The binder covers a patch of target where two helices, one running through the twenties and thirties of the sequence and the other around position 100, meet a looping stretch in the eighties. The surface mixes nonpolar side chains and exposed glycines with a scattering of charges. The target is a DUF2383 domain-containing protein from Alphaproteobacteria, possibly just one domain of it, and the binder is a nanobody of 126 residues.

Target sequence: MSNQSYTPDTAAADALETLHDRTVDVLAGFDTMVEKAEPEFLPLARRFQELHRRQSSEIAALLSVAGRSPGDDGTFMSTVNRAVVSLRAIFDKIDEDVIQQIESGEQNVIDAFDEAIAQPQPPEVATKLSELRQELVRLLEEARAATS

Starting nanobody: QVQLQESGGGLVMTGGSLRLSCAVSGRSIGRYIIAWFRQAPGKEREFVSGMMYVFGFSYSADSVKDRFTISRDKTKNTVYLQMNSLKPEDTAVYYCAALRFSASTDELAAEEFQYWGQGTQVTVSS

Modelled complex:
């Protein structure tokens, strides 16, 4: 990937911004899952978290070369616990419904990859996007297989 | 940054059904828990049902979990509350609210929610 900026197509740069936003959305969800999951769920949640943490950083680099600033990342301050409604009960086991929900959320990212790849990206950017997309697809296939 | 608009409230007989809608606008709504709260006259605002929007994981208060279902339509950026088997004690103003969640978020108390709709009245008559 070139380290120098270029004059990007507006739609292509907008698609990269959307992709970054969607990656950050799922990353925040997996950060929450890693924090709150029971032992059965934790290894899967960590794999997605680690993938999206790396991919969000790589996509942010593509945006910078395209002359854009990335949106909000997933970094947050700690909050005080108060036991009104607990999110922990959501993440106590892995079943078909949980995998479907993960796939549904990840489909937003895949759709954003597809839109970005469909735009007039520099060839090295298009290649990188395709590689990142495939990594996500493989992880989803592994997650589905592990719960069958 | 996020705007919320409820609709679908009204008058319904005991045992009836209503579906509330919360139209959400803003960037990256997948970063939010979208939740329904309600406030009956003379009572504090209470949590009804909520959803981690990006994945659709949801949770409902014990008092309504068998009768109310939260859902979403991602193409319309809309969250729904399907309320079945309504009782007079469900009478309240229902609010849609949004909380930008983080890994340390453990609580869904009303004072933690950052954005609120104007509310929609639900009245359940005998």

Every structure and binding outcome here is computed, and none comes from an experiment. Residues are numbered sequentially along each chain, not by an antibody scheme. All changes are in the nanobody, and each mutant is built on and compared with the template, the best design up to that point.

What does V54K+G56E do to CDR2, where Val54 rests against the target's Asp25 and Val26, and Gly56 grazes its Gln101?

Prediction: Affinity is expected to fall sharply, and the starting design remains the template. The mutant finds no reliable placement, so its contacts are unknown. Two charges in a largely nonpolar loop may be costly to bury, since each would have to give up surrounding water.

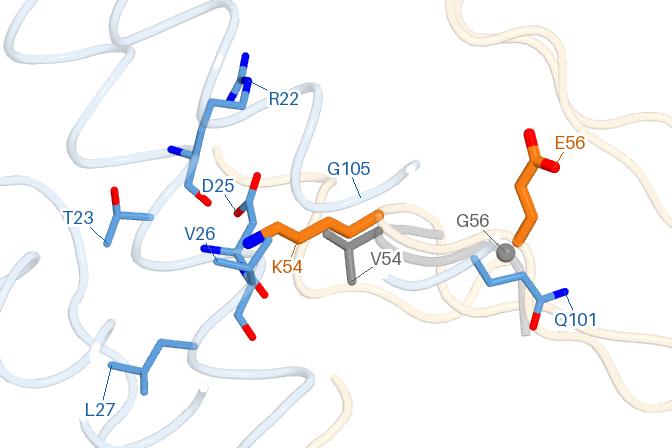
V54K+G56E laid onto the template's pose near the target's Asp25, Val26 and Gln101, with old side chains gray, new ones orange and target residues blue. Throughout, dashed lines are the polar contacts of just the one model drawn; the text follows the consensus of the predictions, so the two can differ.

How does G30R+F55L fare? Gly30 in CDR1 just reaches the target's Asp25, while Phe55 in CDR2 nestles among its Val26, Gly29, Phe30, Met33, Ile102 and Gly105.

Prediction: This mutant comes out behind and is dropped. Leu55 keeps only the target's Gly29 and Phe30. Arg30 lies against Asp25 and Arg22, bringing two positive charges together, and the salt bridge from the binder's Arg27 to the target's Asp21 disappears. An underfilled pocket and charge repulsion could both contribute.

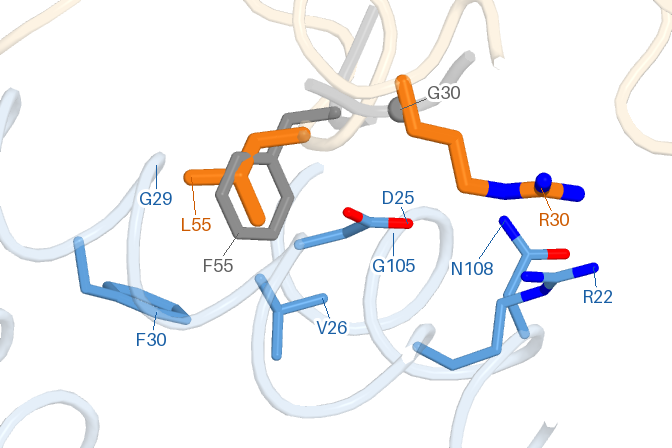
G30R+F55L with the target's Arg22, Asp25, Val26, Gly29 and Phe30.

What if F101Y+F113Y adds a hydroxyl to two CDR3 rings? Phe101 lies over the target's Ala28, Gly29 and Thr32, and Phe113 makes no lasting contact.

Prediction: Predicted binding is stronger, and this becomes the template. Tyr101 stays over Ala28 and Gly29 but leaves Thr32, while Tyr113 remains off the target. The pose shifts, and the binder's Arg31 gains a salt bridge to the target's Asp25 and a hydrogen bond to the backbone of Asp21. The benefit may come from this reseating, though neither change can be credited alone.

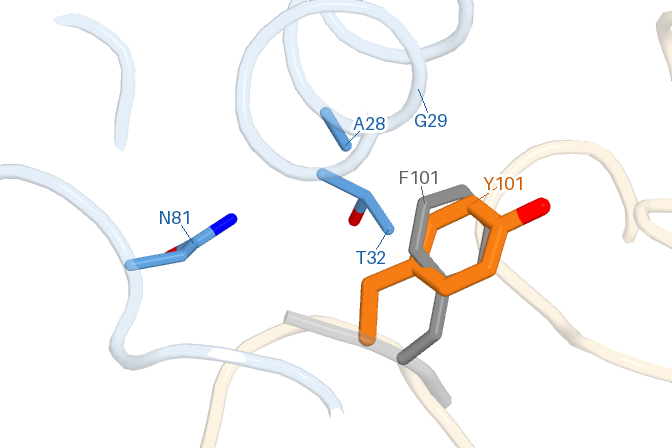
F101Y with the target's Ala28, Gly29, Thr32 and Asn81.

What follows from M52D+V54A in CDR2? Met52 now touches the target's Gly29, Leu87 and Phe91, and Val54 skims its Ser104, Gly105 and Asn108.

Prediction: The mutant falls far behind, with no dependable pose, and is set aside. Aspartate would put a short, charged side chain where methionine meets nonpolar neighbors, a plausible cause. Trimming Val54 may add to the loss.

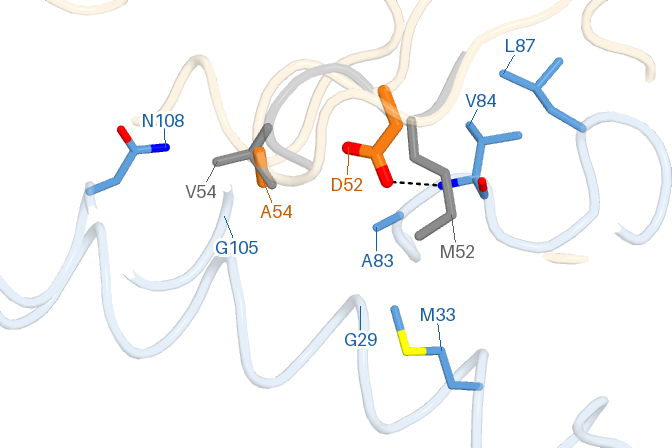
M52D+V54A with the target's Gly29, Met33, Leu87, Gly105 and Asn108.

What is the effect of F57L+R100K? Phe57 in CDR2 sits among the target's Met33, Ile90, Phe91, Val98 and Gln101, whereas Arg100 in CDR3 has no regular partner in this template.

Prediction: The pair is expected to reduce affinity greatly, so the template stands. Of those target residues, Leu57 holds only Gln101, and Lys100 merely brushes Asp72. The binder's framework Arg72 also loses its hydrogen bond to the target's Ser104. Leucine is hydrophobic, but it probably lacks the reach and flat face that fit this pocket.

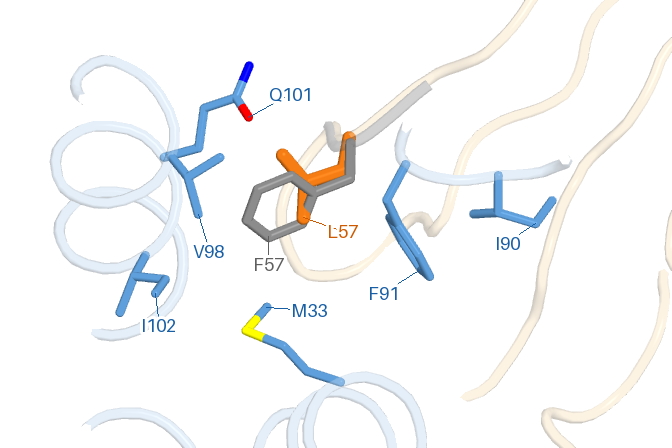
F57L with the target's Met33, Ile90, Phe91, Val98 and Gln101.

Where does F55W+D106E land? Phe55 occupies its pocket between the target's Val26, Phe30 and Ile102, and Asp106 in CDR3 currently has no persistent contact.

Prediction: It lands far behind and is not kept. No convincing complex emerges. Tryptophan's double ring may be too large for the pocket, although the longer acid at binder position 106 cannot be ruled out.

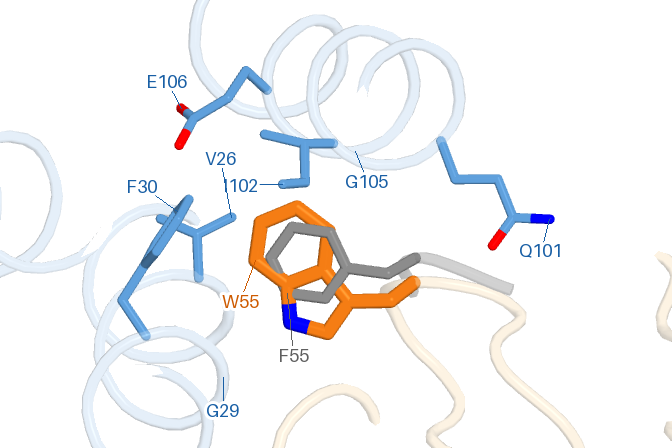
F55W with the target's Val26, Gly29, Phe30, Ile102 and Gly105.

What happens with S28A+G56V? Ser28 in CDR1 lightly touches the target's Arg22 and Asp25, and Gly56 in CDR2 lightly touches its Gln101.

Prediction: Predicted binding is much weaker, and both changes are discarded. Ala28 leaves the target, and Val56 presses against Gln101. The binder's Arg31 and Arg72 lose their hydrogen bonds to the target's Asp21 and Ser104. Glycine permits backbone angles that other residues resist, so replacing it between Phe55 and Phe57 may distort the binder's loop.

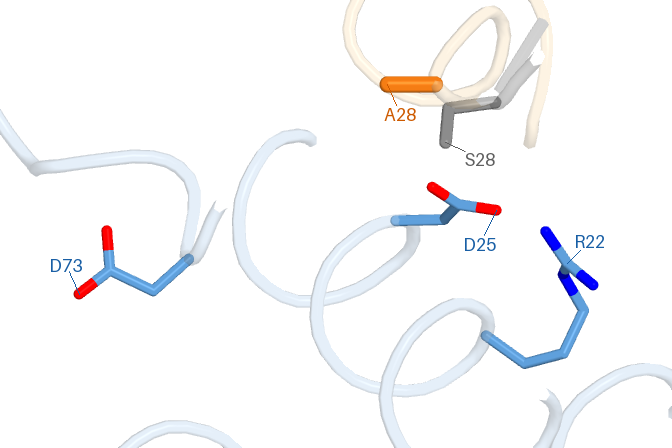
S28A with the target's Arg22, Asp25 and Asp73.

How about G30K+S102Y, given that Gly30 only skirts the target's Asp25 and Ser102 in CDR3 has no settled contact?

Prediction: A large drop in affinity is expected, and the template is unchanged. The mutant cannot be placed with confidence, and the sparse original contacts do not explain why. Lysine might meet the target's Arg22, as arginine does from the same position, or tyrosine might crowd CDR3.

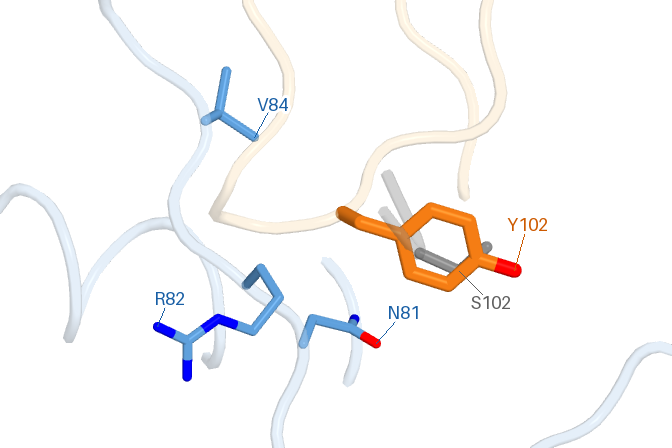
S102Y laid onto the template's pose beside the target's Asn81, Arg82 and Val84.

What comes of M52F+F57I, which moves a ring within CDR2? Met52 contacts the target's Gly29, Leu87 and Phe91, and Phe57 lies against its Met33, Ile90, Phe91, Val98 and Gln101.

Prediction: This one comes out far behind, lacks a trustworthy pose and goes no further. Both replacements are hydrophobic, which suggests that shape matters too. A rigid ring may not fit where methionine can bend, and isoleucine may leave the neighboring pocket partly empty.

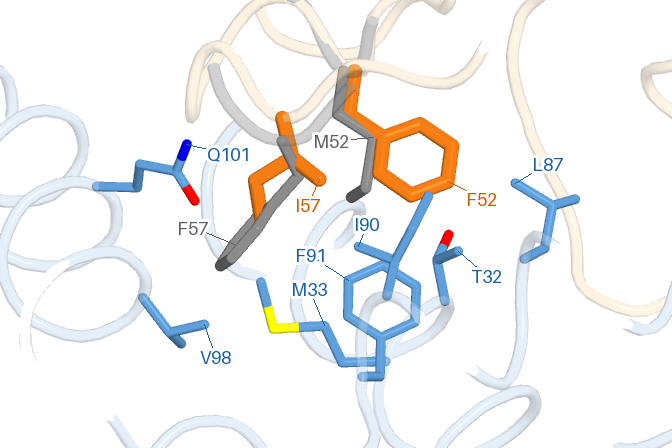
M52F+F57I with the target's Met33, Leu87, Ile90, Phe91 and Val98.

What does R27H+F57W bring? Arg27 in CDR1 now forms a salt bridge with the target's Asp73, and Phe57 occupies the pocket lined by its Met33, Phe91 and Val98.

Prediction: Modelled binding is far weaker, so the template stays. His27 gives up the salt bridge and only grazes the target's Asp21. Trp57 touches Gly29, Met33, Phe91, Gln101 and Ile102 and hydrogen-bonds to Gln101, but the binder's Met52 loses hold of the target's Leu87 and Phe91. The larger ring may displace its neighbor, and the missing salt bridge may also count.

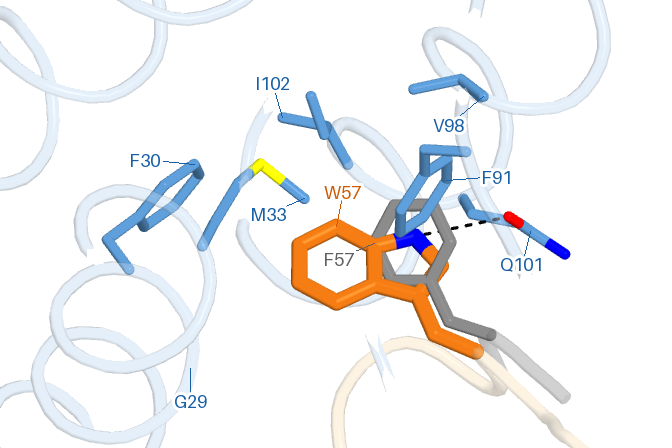
F57W with the target's Gly29, Met33, Phe91, Gln101 and Ile102.

How does CDR3 respond to S104G+T105Y? Ser104 brushes the target's Arg82 and Ala83, and Thr105 makes a main-chain hydrogen bond with its Val85.

Prediction: The pair is expected to enhance affinity and gives a new template. Gly104 hydrogen-bonds through its backbone to the target's Glu35, and Tyr105 lies against Thr32 and Lys36. The binder's Ala103 also picks up the target's Phe76. Glycine's flexibility may let the loop settle differently, though the two changes are not tested apart.

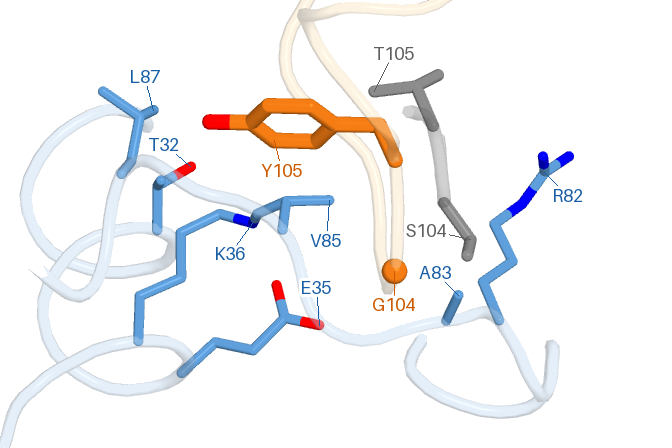
S104G+T105Y with the target's Thr32, Glu35, Lys36, Arg82 and Val85.

And G30K+G104K? Gly30 sits at the edge of the target's Asp25, and the backbone of Gly104 bonds to its Glu35.

Prediction: Predicted binding is much weaker, with no credible pose, and both glycines are retained. Nearby acids evidently do not guarantee that lysine will suit. The loops may need glycine's small size or flexibility, but G30K also appears in an earlier losing mutant and could account for the drop alone.

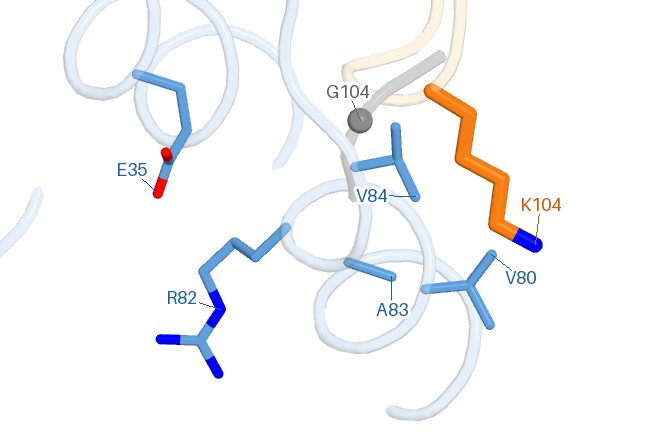
G104K with the target's Glu35, Val80, Arg82 and Val84.

What results from S102D+Y105T, which restores the original threonine? Ser102 skims the target's Glu35 and Phe76, and Tyr105 leans on its Thr32 and Lys36.

Prediction: The mutant comes out ahead and takes over as the template. Asp102 forms a backbone hydrogen bond to the target's Arg82, and Thr105 pairs main chain to main chain with Ser86. The binder's Ile33 gains the target's Val85 and Leu87, and Met52 regains Leu87. CDR3 seems to benefit from lying along this target loop, and the tyrosine at 105 is dispensable in this setting.

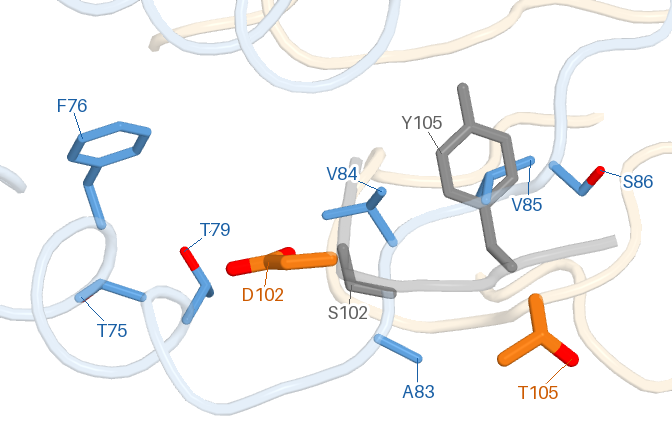
S102D+Y105T with the target's Phe76, Val84, Val85 and Ser86.

What does F55Y+F57I do? Phe55 contacts the target's Val26, Phe30, Met33, Ile102 and Gly105, and Phe57 its Met33, Phe91, Val98, Gln101 and Ile102.

Prediction: Affinity is expected to drop steeply, and the template holds. Tyr55 keeps the old contacts and adds a hydrogen bond to the backbone of Val26, but Ile57 retains only Phe91 and Gln101. The binder's Leu99 and Tyr101 also let go of the target's Val85. Poor filling at position 57 is the likelier cause, leaving the effect of Tyr55 unresolved.

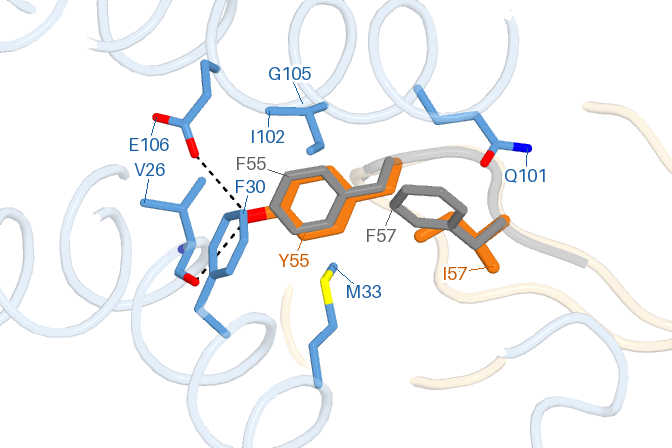
F55Y+F57I with the target's Val26, Phe30, Met33, Gln101 and Ile102.

How does F55M+R100M compare? Phe55 sits in its pocket by the target's Val26, Phe30 and Ile102, while Arg100 makes glancing contact with its Phe76 and Val85.

Prediction: It trails by a wide margin, settles into no clear pose and is not adopted. Flexible methionine may fill the pocket less well than a flat ring, and losing the charge at binder position 100 could also matter.

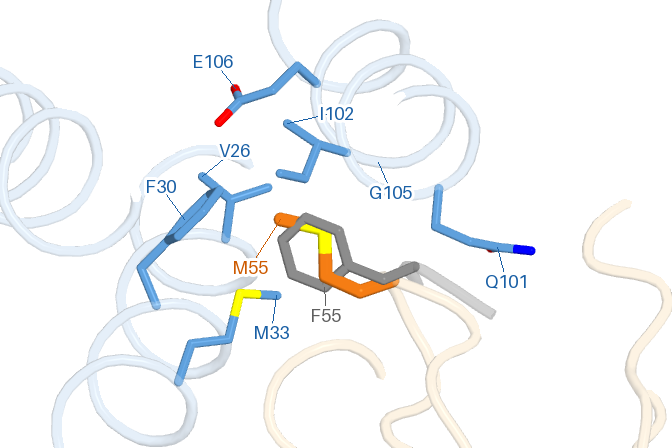
F55M with the target's Val26, Phe30, Met33, Ile102 and Gly105.

The best design overall is the S102D+Y105T mutant, which differs from the start by F101Y+S102D+S104G+F113Y. Its modelled interface is confident, and its predicted binding is far stronger than that of the starting nanobody.

Final nanobody: QVQLQESGGGLVMTGGSLRLSCAVSGRSIGRYIIAWFRQAPGKEREFVSGMMYVFGFSYSADSVKDRFTISRDKTKNTVYLQMNSLKPEDTAVYYCAALRYDAGTDELAAEEYQYWGQGTQVTVSS

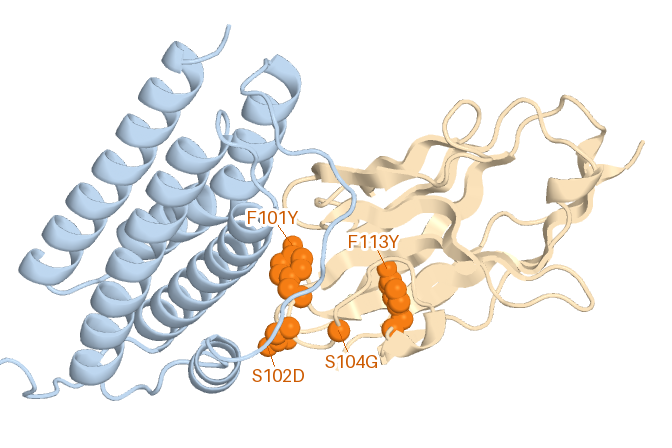
The whole final complex, with the target pale blue, the binder pale orange and the side chains that differ from the start as orange spheres.

What, then, does this target want from a binder? The predictions favor a closely fitted hydrophobic CDR2. Phenylalanine at 55 sits against the target's Val26, Phe30 and Ile102, and phenylalanine at 57 against its Phe91 and Val98. Both share the target's Met33 with a flexible methionine at 52.

In CDR3, they favor tyrosine at 101 over the target's Ala28 and Gly29, followed by aspartate at 102, glycine at 104 and threonine at 105. The backbone of this segment bonds to the target's Arg82, Val85 and Ser86. Around it, the binder's Arg31 pairs with the target's Asp21 and Asp25, and Asp106 with Arg88, while framework Arg72 and Lys74 hydrogen-bond to the target's Ser104.

The predictions disfavor aliphatic or larger replacements for either CDR2 phenylalanine, new charges in CDR2, positive side chains at binder position 30, and losing the glycine at 56. Because the changes come in pairs, these warnings are inferences, best supported at positions 55 and 57, where every mutant that replaces phenylalanine comes out behind.